# Fitting an antibody Fv to an SMP-30/Gluconolactonase/LRE-like protein

The site is a patch of strands and loops where greasy side chains lie among acids and bases. A binder has to cover the nonpolar surface while compensating the polar groups it strips of water. The target is an SMP-30/Gluconolactonase/LRE-like region domain-containing protein from a Phycisphaerales bacterium, possibly just one domain of it.

Target sequence: MHDLDFARADPDGTLWLTAWNGLVALREGAQGAWKIDRTIEVDTPARVTRLLGETASAWYLACDPSVVVRAEKR

Starting Fv: VH: EVQLVQSGAEVKKPGESLKISCQAFGYTFNDYFIEWIRQMPGQGLEWIGLIFPGRSKINYNENFKGQATLSADKSSSTAYLQWSSLKASDTAMYFCAREGYLPSSFLTFEYWGQGTMVTVSS VL: DVVMTQTPLSLPVTPGEPASISCTSGQSIVDSQGNTWLHWYLQKPGQSPKLLIYKASNRASGVPDRFSGSGSGTDFTLKISRVEAEDVGVYFCSQVLYLQRTFGQGTKLEIK

The two are predicted to dock like this:
């Protein structure tokens, strides 16, 4: 397995995990309990492998085998 | 097809340790959480913890920290639950489960192993 | 821990009749986007639990449309429009908003 399927940690403490067709943002709450903050779901059959970047309007995701998907923010 | 195959039933004495396995088939092992849940006789379900093998991330139920240890062997696609110093009250069916994917829902218990019955006789 | 409370704990039903199971969480299980992280499972006799409903209202793959889930905030309901013999088992609700997951006590559905 390629090492590109791991999470990204943001400066604000958000941990991003890739899921099969999207991303899950986790935040540490009171007393160290991790909880889901939000998810980014992509309507695609392709495996999401990495968060490449983001803008104010969109997420850019790497998907297997070598596709970049733009997921619009709402 | 996704399948989780668990090791066989065990009979233990109080104070002994436990190590049960959950071998994954039909998917890329490193890409999904494996979670452990137990069901005591005549009772409901208790979550033990999860492991994300691709990142070696582990999160435990606070009630079982110091008792339960989760691990994984990526080369054999196998997750393990270890339990130290068993008590009679640890008698239960132990399940492993794989999380689902979006949109079928991340962090569901979508695929379950067949269960491993662990009996701790005092 | 987020306490999940199910009612009833025992539910005898005549085949062909509807059934309703209630689940209440001790605190909100809604994320910042408004998604509700409440799942329902069915454990048939002698089997592992199986996912039935995810995120309060979505049927899992292969689940008949006689099953439906509803609710928001802290109060949730699973309904079976017409109970069949194969629906016998124990129904569990579960929250997974927090990574420390918790389950309801279970509702045993039986045929009268």
């Amino acid at each position: 397995m390629h090492d590109l399927d791991f999470a990204r940690a943001d400066p604000d403490g958000t941990l991003w995990l890739t899921a099969w067709n999207g991303l899950v943002a986790l935040r540490e709450g009171a007393q160290g309990a991790w909880k889901i903050d939000r998810t980014i779901e992509v309507d695609t059959p392709a495996r999401v492998t990495r968060l490449l970047g983001e803008t104010a309007s969109a997420w850019y995701l790497a998907c297997d085998p070598s596709v970049v998907v733009r997921a619009e923010k709402r | 097809e996704v399948q989780l195959v668990q090791s066989g039933a065990e009979v233990k004495k109080p104070g002994e340790s436990l190590k049960i396995s959950c071998q994954a088939f039909g998917y890329t092992f490193n890409d999904y959480f494996i979670e452990w849940i137990r069901q005591m006789p005549g009772q409901g379900l208790e979550w033990i913890g999860l492991i994300f093998p691709g990142r070696s991330k582990i999160n435990y139920n606070e009630n079982f920290k110091g008792q339960a240890t989760l691990s994984a062997d990526k080369s054999s696609s196998t997750a393990y639950l270890q339990w130290s110093s068993l008590k009679a009250s640890d008698t239960a069916m132990y399940f492993c489960a794989r999380e689902g994917y979006l949109p079928s829902s991340f962090l569901t218990f979508e695929y379950w192993g067949q269960g491993t019955m662990v009996t701790v006789s005092s | 821990d987020v306490v999940m409370t199910q009612t009833p704990l025992s539910l005898p039903v005549t085949p062909g009749e509807p059934a309703s199971i209630s689940c209440t969480s001790g605190q909100s299980i809604v994320d910042s986007q408004g998604n509700t992280w409440l799942h329902w499972y069915l454990q048939k006799p002698g089997q592992s639990p199986k996912l039935l409903i995810y995120k309060a209202s979505n049927r899992a793959s292969g689940v008949p449309d006689r099953f439906s889930g509803s609710g928001s905030g802290t109060d949730f309901t699973l309904k079976i429009s017409r109970v069949e013999a194969e629906d016998v088992g124990v129904y569990f609700c579960s929250q997974v908003l927090y990574l420390q997951r918790t389950f309801g006590q279970g509702t045993k559905l039986e045929i009268k």

All structures and binding outcomes here are computed predictions, not measurements. Numbering runs sequentially along each chain, without an antibody scheme. Each design is built on the best so far, the incumbent.

## Light-chain Asp31 to Tyr, Ser32 to His and Trp37 to Val

These mutations, applied to the starting Fv, yield a looser predicted binder. They alter CDR-L1 and the nearby framework, but neither version docks reliably enough to show why.

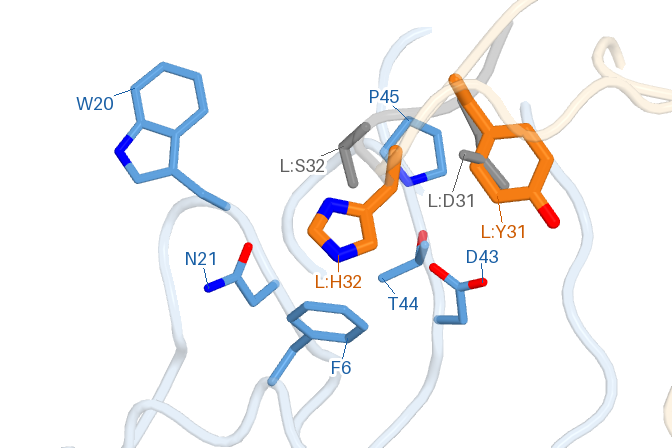
Light-chain Ser32 to His and Asp31 to Tyr, old binder laid onto the new pose, with old side chains gray, new ones orange and target residues, including Trp20 and Asp43, blue. Throughout, dashed lines are the polar contacts of just the one model drawn; the text counts only contacts that most of the models share.

## Heavy-chain Asp31 to Gln and light-chain Ser32 to Asn

Versus the incumbent, this pair is predicted to bind about equally well. Placing amides in CDR-H1 and CDR-L1 leaves the pose unsettled, and the starting Fv stays.

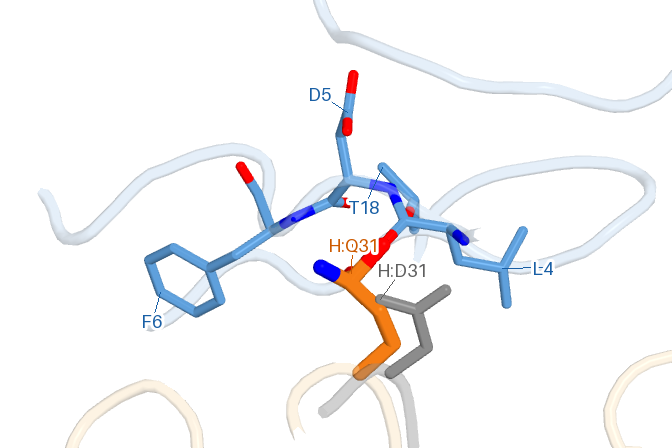
Heavy-chain Asp31 to Gln near target Asp5 and Phe6, old binder laid onto the new pose.

## Heavy-chain Pro103 to Thr, light-chain Trp37 to Lys and Leu97 to Glu

This variant loses predicted affinity. Nonpolar side chains in both CDR3 loops and the framework turn polar or charged, though there are no dependable contacts to interpret.

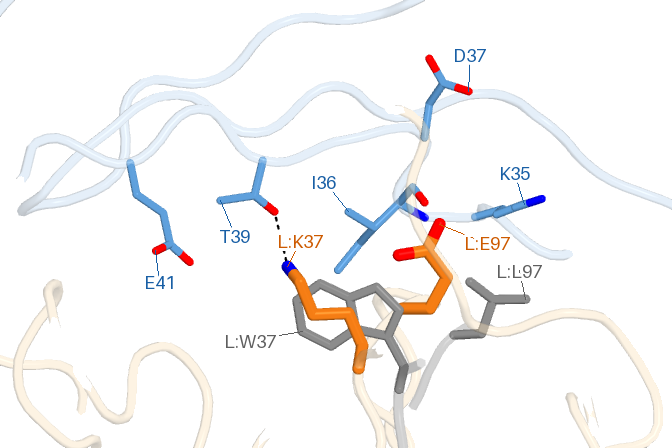
Light-chain Leu97 to Glu and Trp37 to Lys near target Lys35, Ile36 and Thr39.

## Heavy-chain Leu102 to Glu and light-chain Ser32 to Gly

Adding these mutations is expected to weaken binding. CDR-H3 acquires an acid and CDR-L1 a flexible residue, but the docking remains too uncertain to blame either.

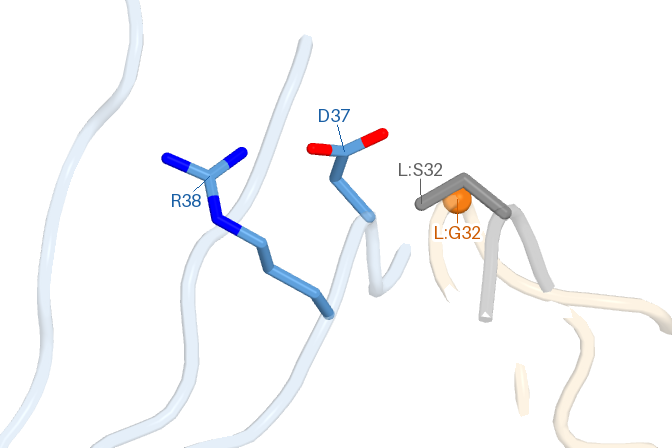
Light-chain Ser32 to Gly beside target Asp37 and Arg38.

## Heavy-chain Phe33 to Val, light-chain Gln33 to Arg and Leu97 to Met

Together these yield a looser modelled binder. With no trustworthy pose, the effect of changing CDR-H1, CDR-L1 and CDR-L3 goes unexplained, and the starting Fv remains the incumbent.

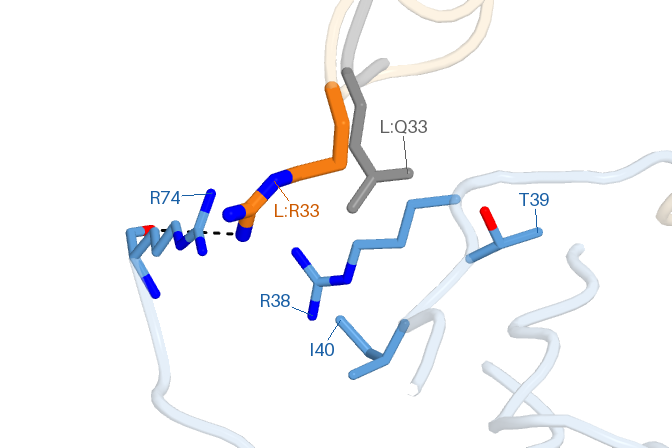
Light-chain Gln33 to Arg near target Arg38, Thr39 and Ile40.

## Heavy-chain Gly54 to Tyr and Leu102 to Arg

Versus the incumbent, this design is predicted to bind better, and replaces it. A credible pose now appears. Heavy-chain Arg102, in CDR-H3, rests against target Asn21 and forms a salt bridge with target Glu41, which leucine cannot do. Heavy-chain Tyr54, in CDR-H2, finds no consistent partner. The arginine is thus the likelier contributor, although the mutations are not tested separately.

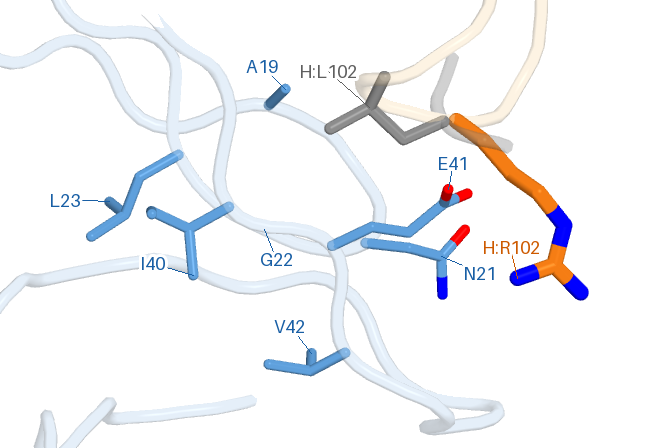
Heavy-chain Leu102 to Arg near target Asn21 and Glu41.

## Heavy-chain Pro103 to Ile and light-chain Tyr98 to Arg

This variant loses computed affinity and is dropped. In the incumbent, the proline lies against target Asn21, Gly22 and Glu41, and the CDR-L3 tyrosine against target Ala33 and Lys35. After mutation the pose becomes uncertain. Arginine may be repelled by that lysine, or isoleucine may fit poorly.

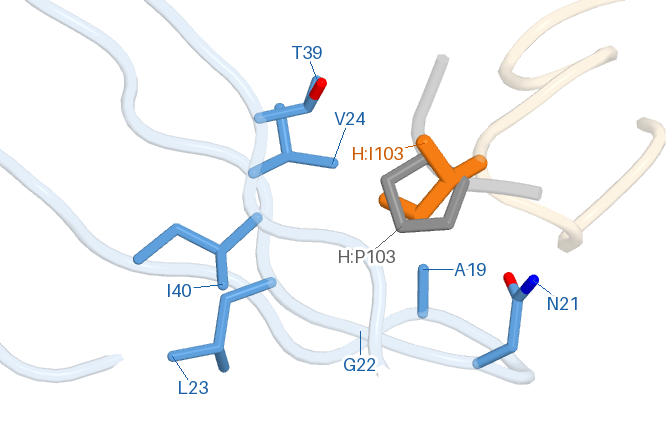
Heavy-chain Pro103 to Ile near target Asn21, Gly22 and Thr39.

## Heavy-chain Leu50 to Asn and Ser104 to Lys, light-chain Leu99 to Lys

Adding these is expected to make binding far weaker, so the incumbent stands. Beforehand, light-chain Leu99 sits against target Leu26 and Trp34 and pairs backbones with the latter. Heavy-chain Ser104 hydrogen-bonds to target Glu41, and heavy-chain Leu50 grazes target Leu4. The variant has no reliable pose. Forcing lysine onto the leucine and tryptophan patch is one plausible cause.

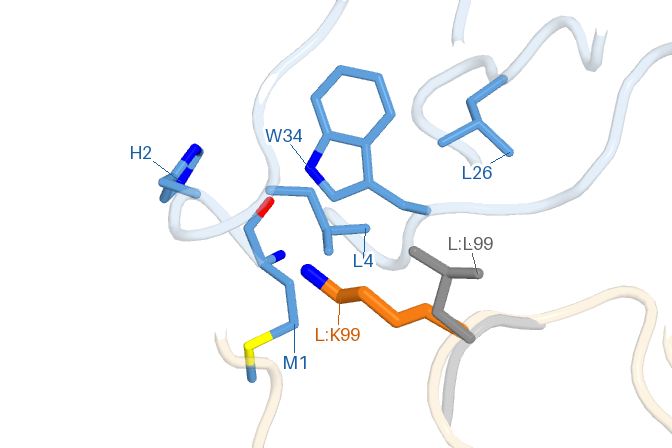
Light-chain Leu99 to Lys near target Leu26 and Trp34, with the variant laid onto the earlier pose.

## Heavy-chain Phe52 to Asp, Ile58 to Thr and Pro103 to Val

These mutations yield a tighter predicted binder and are carried forward. Heavy-chain Val103 keeps the proline's neighbours, reaches target Thr39 and makes a backbone hydrogen bond to target Asn21, perhaps using the amide hydrogen that proline lacks. In CDR-H2, position 52 has no steady partner either way, while position 58 still brushes target Asp3 but leaves Leu4.

Elsewhere, heavy-chain Asn30 and Tyr54 engage target Arg47, and heavy-chain Arg55 hydrogen-bonds to target Thr18, so the gain may reflect a broader reseating.

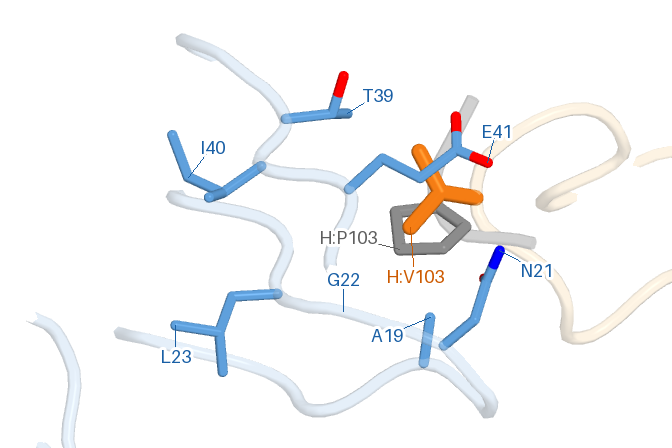
Heavy-chain Pro103 to Val among target Asn21, Gly22, Thr39 and Glu41.

## Heavy-chain Tyr54 to Glu and Arg55 to His, light-chain Asp31 to Gln

Versus the incumbent, this design is predicted to bind far worse and is discarded. Heavy-chain Tyr54 lies on target Arg47 and Thr49 and hydrogen-bonds to target Asp64; glutamate keeps none of this. Heavy-chain Arg55 bonds to target Thr18 and the Thr49 backbone, whereas the shorter histidine only skims target Leu4. Light-chain residue 31 trades packing on target Ile36 and Asp37 for a bond to the Asp37 backbone. CDR-H1 and CDR-H3 lose contacts too, suggesting that the CDR-H2 pair steadies the whole heavy chain.

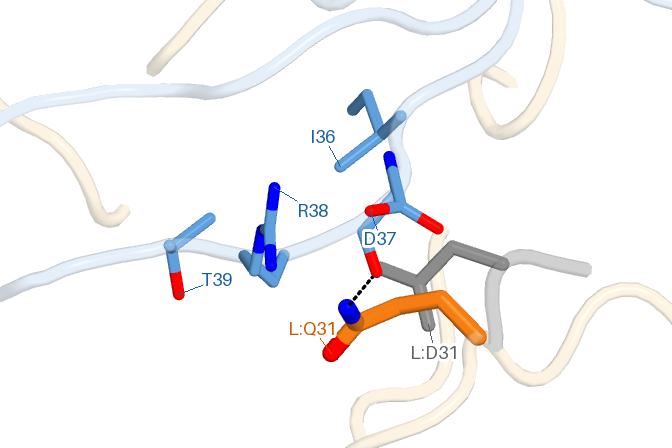
Light-chain Asp31 to Gln beside target Ile36 and Asp37.

## Heavy-chain Leu50 to Ile and Val103 to Ala

This variant loses predicted affinity and is not kept. Alanine retains the backbone bond to target Asn21 but packs only against target Glu41, and heavy-chain Tyr101 loses its backbone pairing with target Trp20. A restored salt bridge from heavy-chain Arg102 to target Glu41 does not compensate. Since heavy-chain position 50 has no lasting contact in either form, the missing valine methyls probably explain the loss.

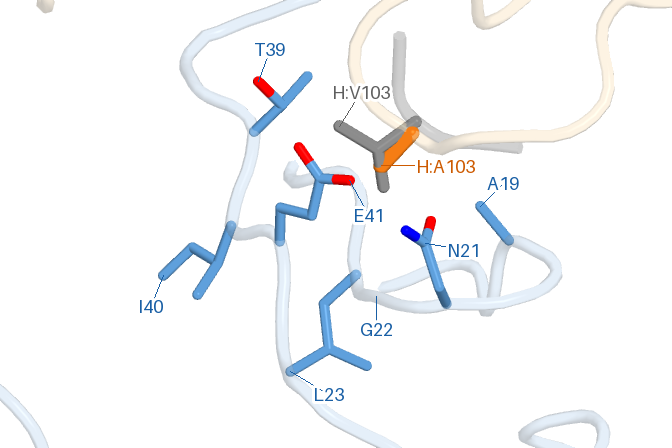
Heavy-chain Val103 to Ala near target Asn21, Thr39 and Glu41.

## Heavy-chain Thr58 to Ile, light-chain Asp31 to Gly and Leu97 to Met

Adding these should make modelled binding far weaker, and the incumbent stays. Light-chain Leu97 ordinarily covers target Lys35 and Ile36, pairing backbones with the latter, while light-chain Asp31 meets target Ile36 and Asp37. Heavy-chain Thr58 hardly reaches target Asp3. The variant no longer docks convincingly, possibly because neighbouring supports on the same target strand change together.

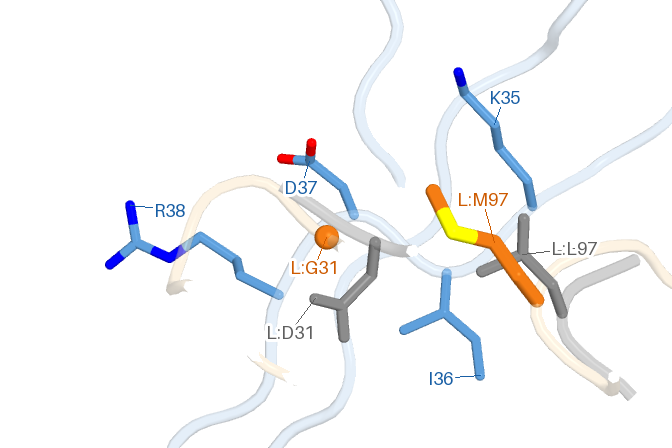
Light-chain Leu97 to Met and Asp31 to Gly along target Lys35 through Arg38.

## Heavy-chain Tyr101 to Ile and light-chain Ile29 to Leu

This pair yields a tighter computed binder, the new incumbent. Heavy-chain Ile101 preserves the packing and backbone pairing with target Trp20 but gives up the tyrosine's contacts with target Thr18 and Ala19. Heavy-chain Asp31 exchanges a salt bridge to target Arg47 for contact with that tryptophan. Light-chain position 29 stays disengaged. The contacts do not readily explain the gain.

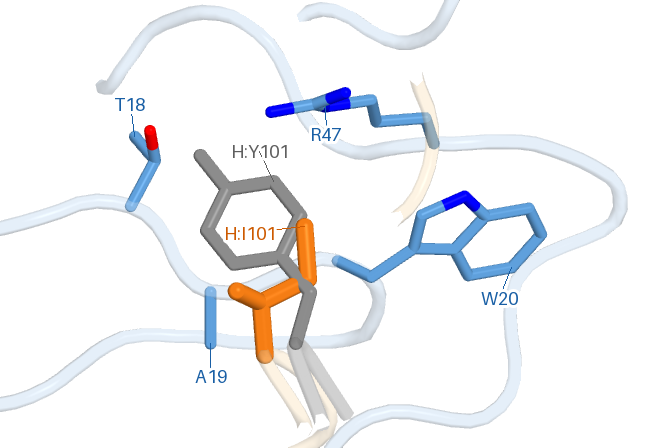
Heavy-chain Tyr101 to Ile beside target Thr18, Ala19 and Trp20.

## Light-chain Ser32 to Thr and Trp37 to Tyr

Versus the incumbent, this design is predicted to bind about equally well and is not adopted. Threonine keeps the serine's bonds to the backbone of target Asp37 but loses the packing and side-chain bond there. Tyrosine holds target Ile36 and releases Thr39. Elsewhere, heavy-chain Asp31 regains target Arg47 while heavy-chain Tyr54 loses target Asp64, so the changes may cancel.

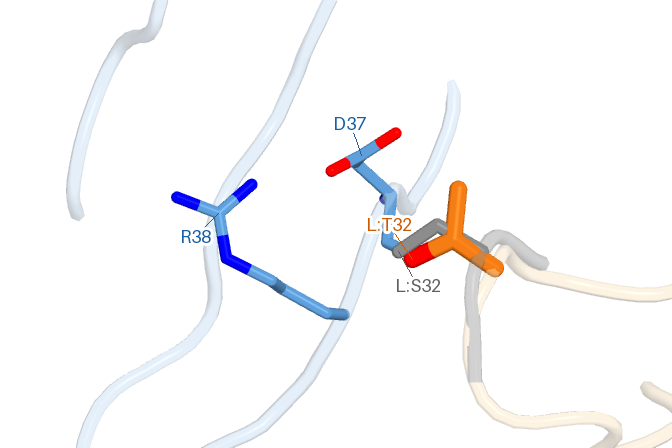
Light-chain Ser32 to Thr beside target Asp37 and Arg38.

## Heavy-chain Glu99 to Gly and Ser105 to Ile, light-chain Trp37 to Tyr

This variant gains predicted affinity and becomes the incumbent. Neither CDR-H3 position touches the target consistently, before or after. The tyrosine again keeps target Ile36 without Thr39, and heavy-chain Phe106 leaves that isoleucine. Contacts alone do not account for the improvement; an effect on the shape of CDR-H3 is possible.

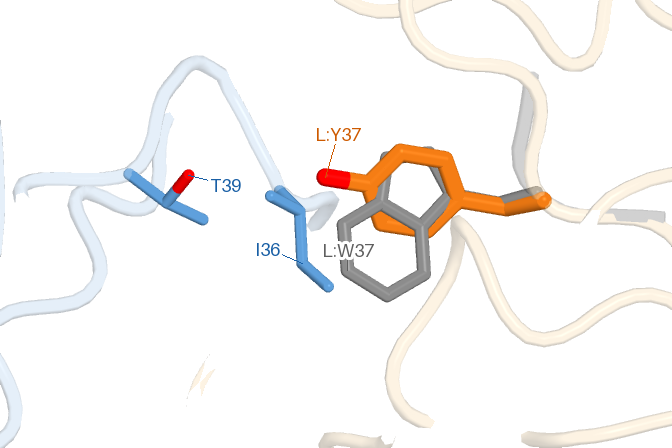
Light-chain Trp37 to Tyr near target Ile36 and Thr39.

## Light-chain Ser32 to Asn and Tyr98 to Gly

Adding this pair is expected to weaken binding greatly, and it is dropped. The tyrosine spans target Ala33 and Lys35 and hydrogen-bonds to the target Ala30 backbone, whereas glycine only brushes target Trp34 and Lys35. Neighbouring light-chain Leu99 also loses its backbone pairing with target Trp34. Since the asparagine still holds target Asp37, the lost ring and a floppier CDR-L3 are the likelier causes.

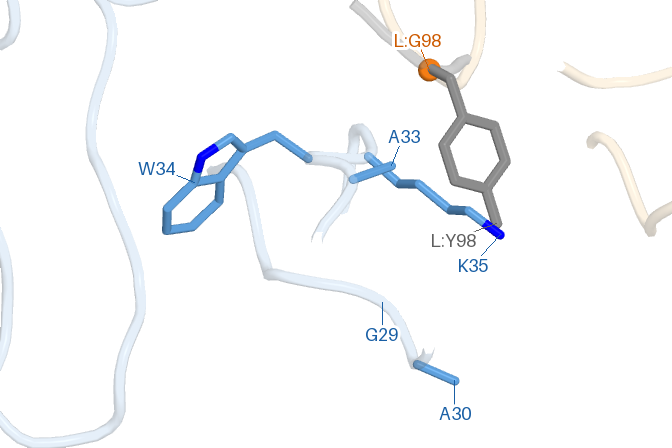
Light-chain Tyr98 to Gly near target Ala30, Ala33 and Lys35.

## Heavy-chain Asn30 to Thr and Thr108 to Val, light-chain Val96 to Ser

These yield a binder predicted to match the incumbent, which stays. Heavy-chain position 30 bonds to target Arg47 through its backbone, which presumably lets threonine serve as well. Heavy-chain position 108 remains unengaged, and light-chain position 96 still just grazes target Ile36.

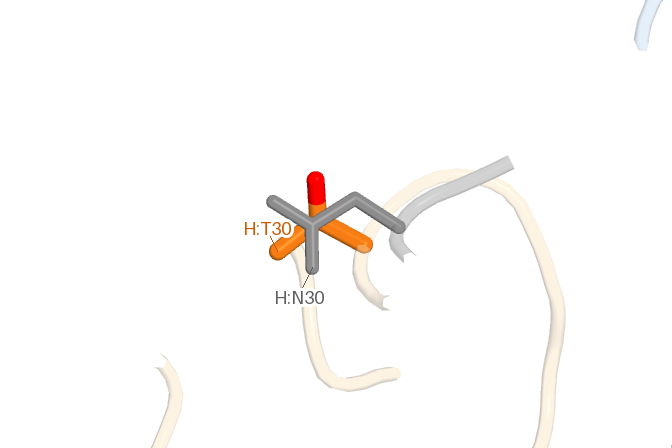
Heavy-chain Asn30 to Thr, with no target residue close enough to draw.

## Heavy-chain Asp31 to Thr and Lys57 to Arg, light-chain Leu97 to Arg

Versus the incumbent, this design is predicted to bind worse and is set aside. Heavy-chain Thr31 keeps target Trp20, and heavy-chain Arg57 forms salt bridges with target Asp3 and Asp5, where lysine merely rests on Asp5. However, light-chain Arg97, while retaining the leucine's contacts, puts a positive charge beside target Lys35. Heavy-chain Asn30 and Arg55 also lose their bonds to target Arg47 and Thr18. These costs may outweigh the new bridges.

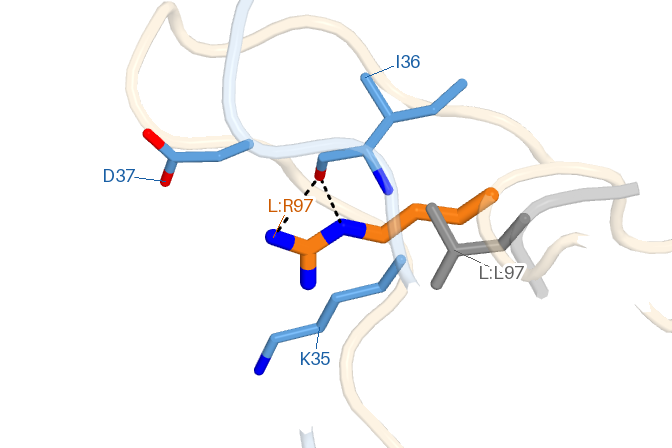
Light-chain Leu97 to Arg beside target Lys35 and Ile36.

## The final design

The best design carries heavy-chain Phe52 to Asp, Gly54 to Tyr, Ile58 to Thr, Glu99 to Gly, Tyr101 to Ile, Leu102 to Arg, Pro103 to Val and Ser105 to Ile, with light-chain Ile29 to Leu and Trp37 to Tyr. It is predicted to bind far better than the start, with moderate confidence in its interface.

Final sequence: VH: EVQLVQSGAEVKKPGESLKISCQAFGYTFNDYFIEWIRQMPGQGLEWIGLIDPYRSKTNYNENFKGQATLSADKSSSTAYLQWSSLKASDTAMYFCARGGIRVSIFLTFEYWGQGTMVTVSS VL: DVVMTQTPLSLPVTPGEPASISCTSGQSLVDSQGNTYLHWYLQKPGQSPKLLIYKASNRASGVPDRFSGSGSGTDFTLKISRVEAEDVGVYFCSQVLYLQRTFGQGTKLEIK

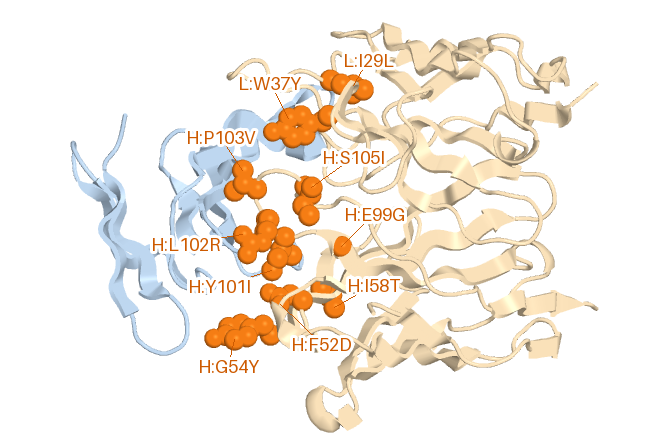
The final complex, with the target pale blue, the binder pale orange and side chains that differ from the start as orange spheres.

## What this target wants

The predictions favor a light chain that follows target Trp34 through Asp37, pairing backbones through light-chain Ser32, Leu97 and Leu99. They prefer leucines at light-chain 97 and 99, tyrosine between them, aspartate at 31, a small hydroxyl side chain at 32 and an aromatic ring at 37.

On the heavy chain, they favor isoleucine at 101 and arginine at 102 against target Trp20, with valine at 103 beside target Asn21 and Gly22. Heavy-chain Tyr54 supplies a ring and hydroxyl for target Arg47, Thr49 and Asp64, while heavy-chain Arg55 provides a long hydrogen-bond donor for target Thr18. In the final model, heavy-chain Asp52 and Lys65 add salt bridges to target Arg47 and Asp3, respectively.

The predictions disfavor positive charge at light-chain 97 through 99, trimming light-chain Tyr98 or heavy-chain Val103, and replacing the heavy-chain Tyr54 and Arg55 pair. Because the mutations come in groups, each preference is an inference, but together they favor preserving close packing and backbone pairing over adding salt bridges at their expense.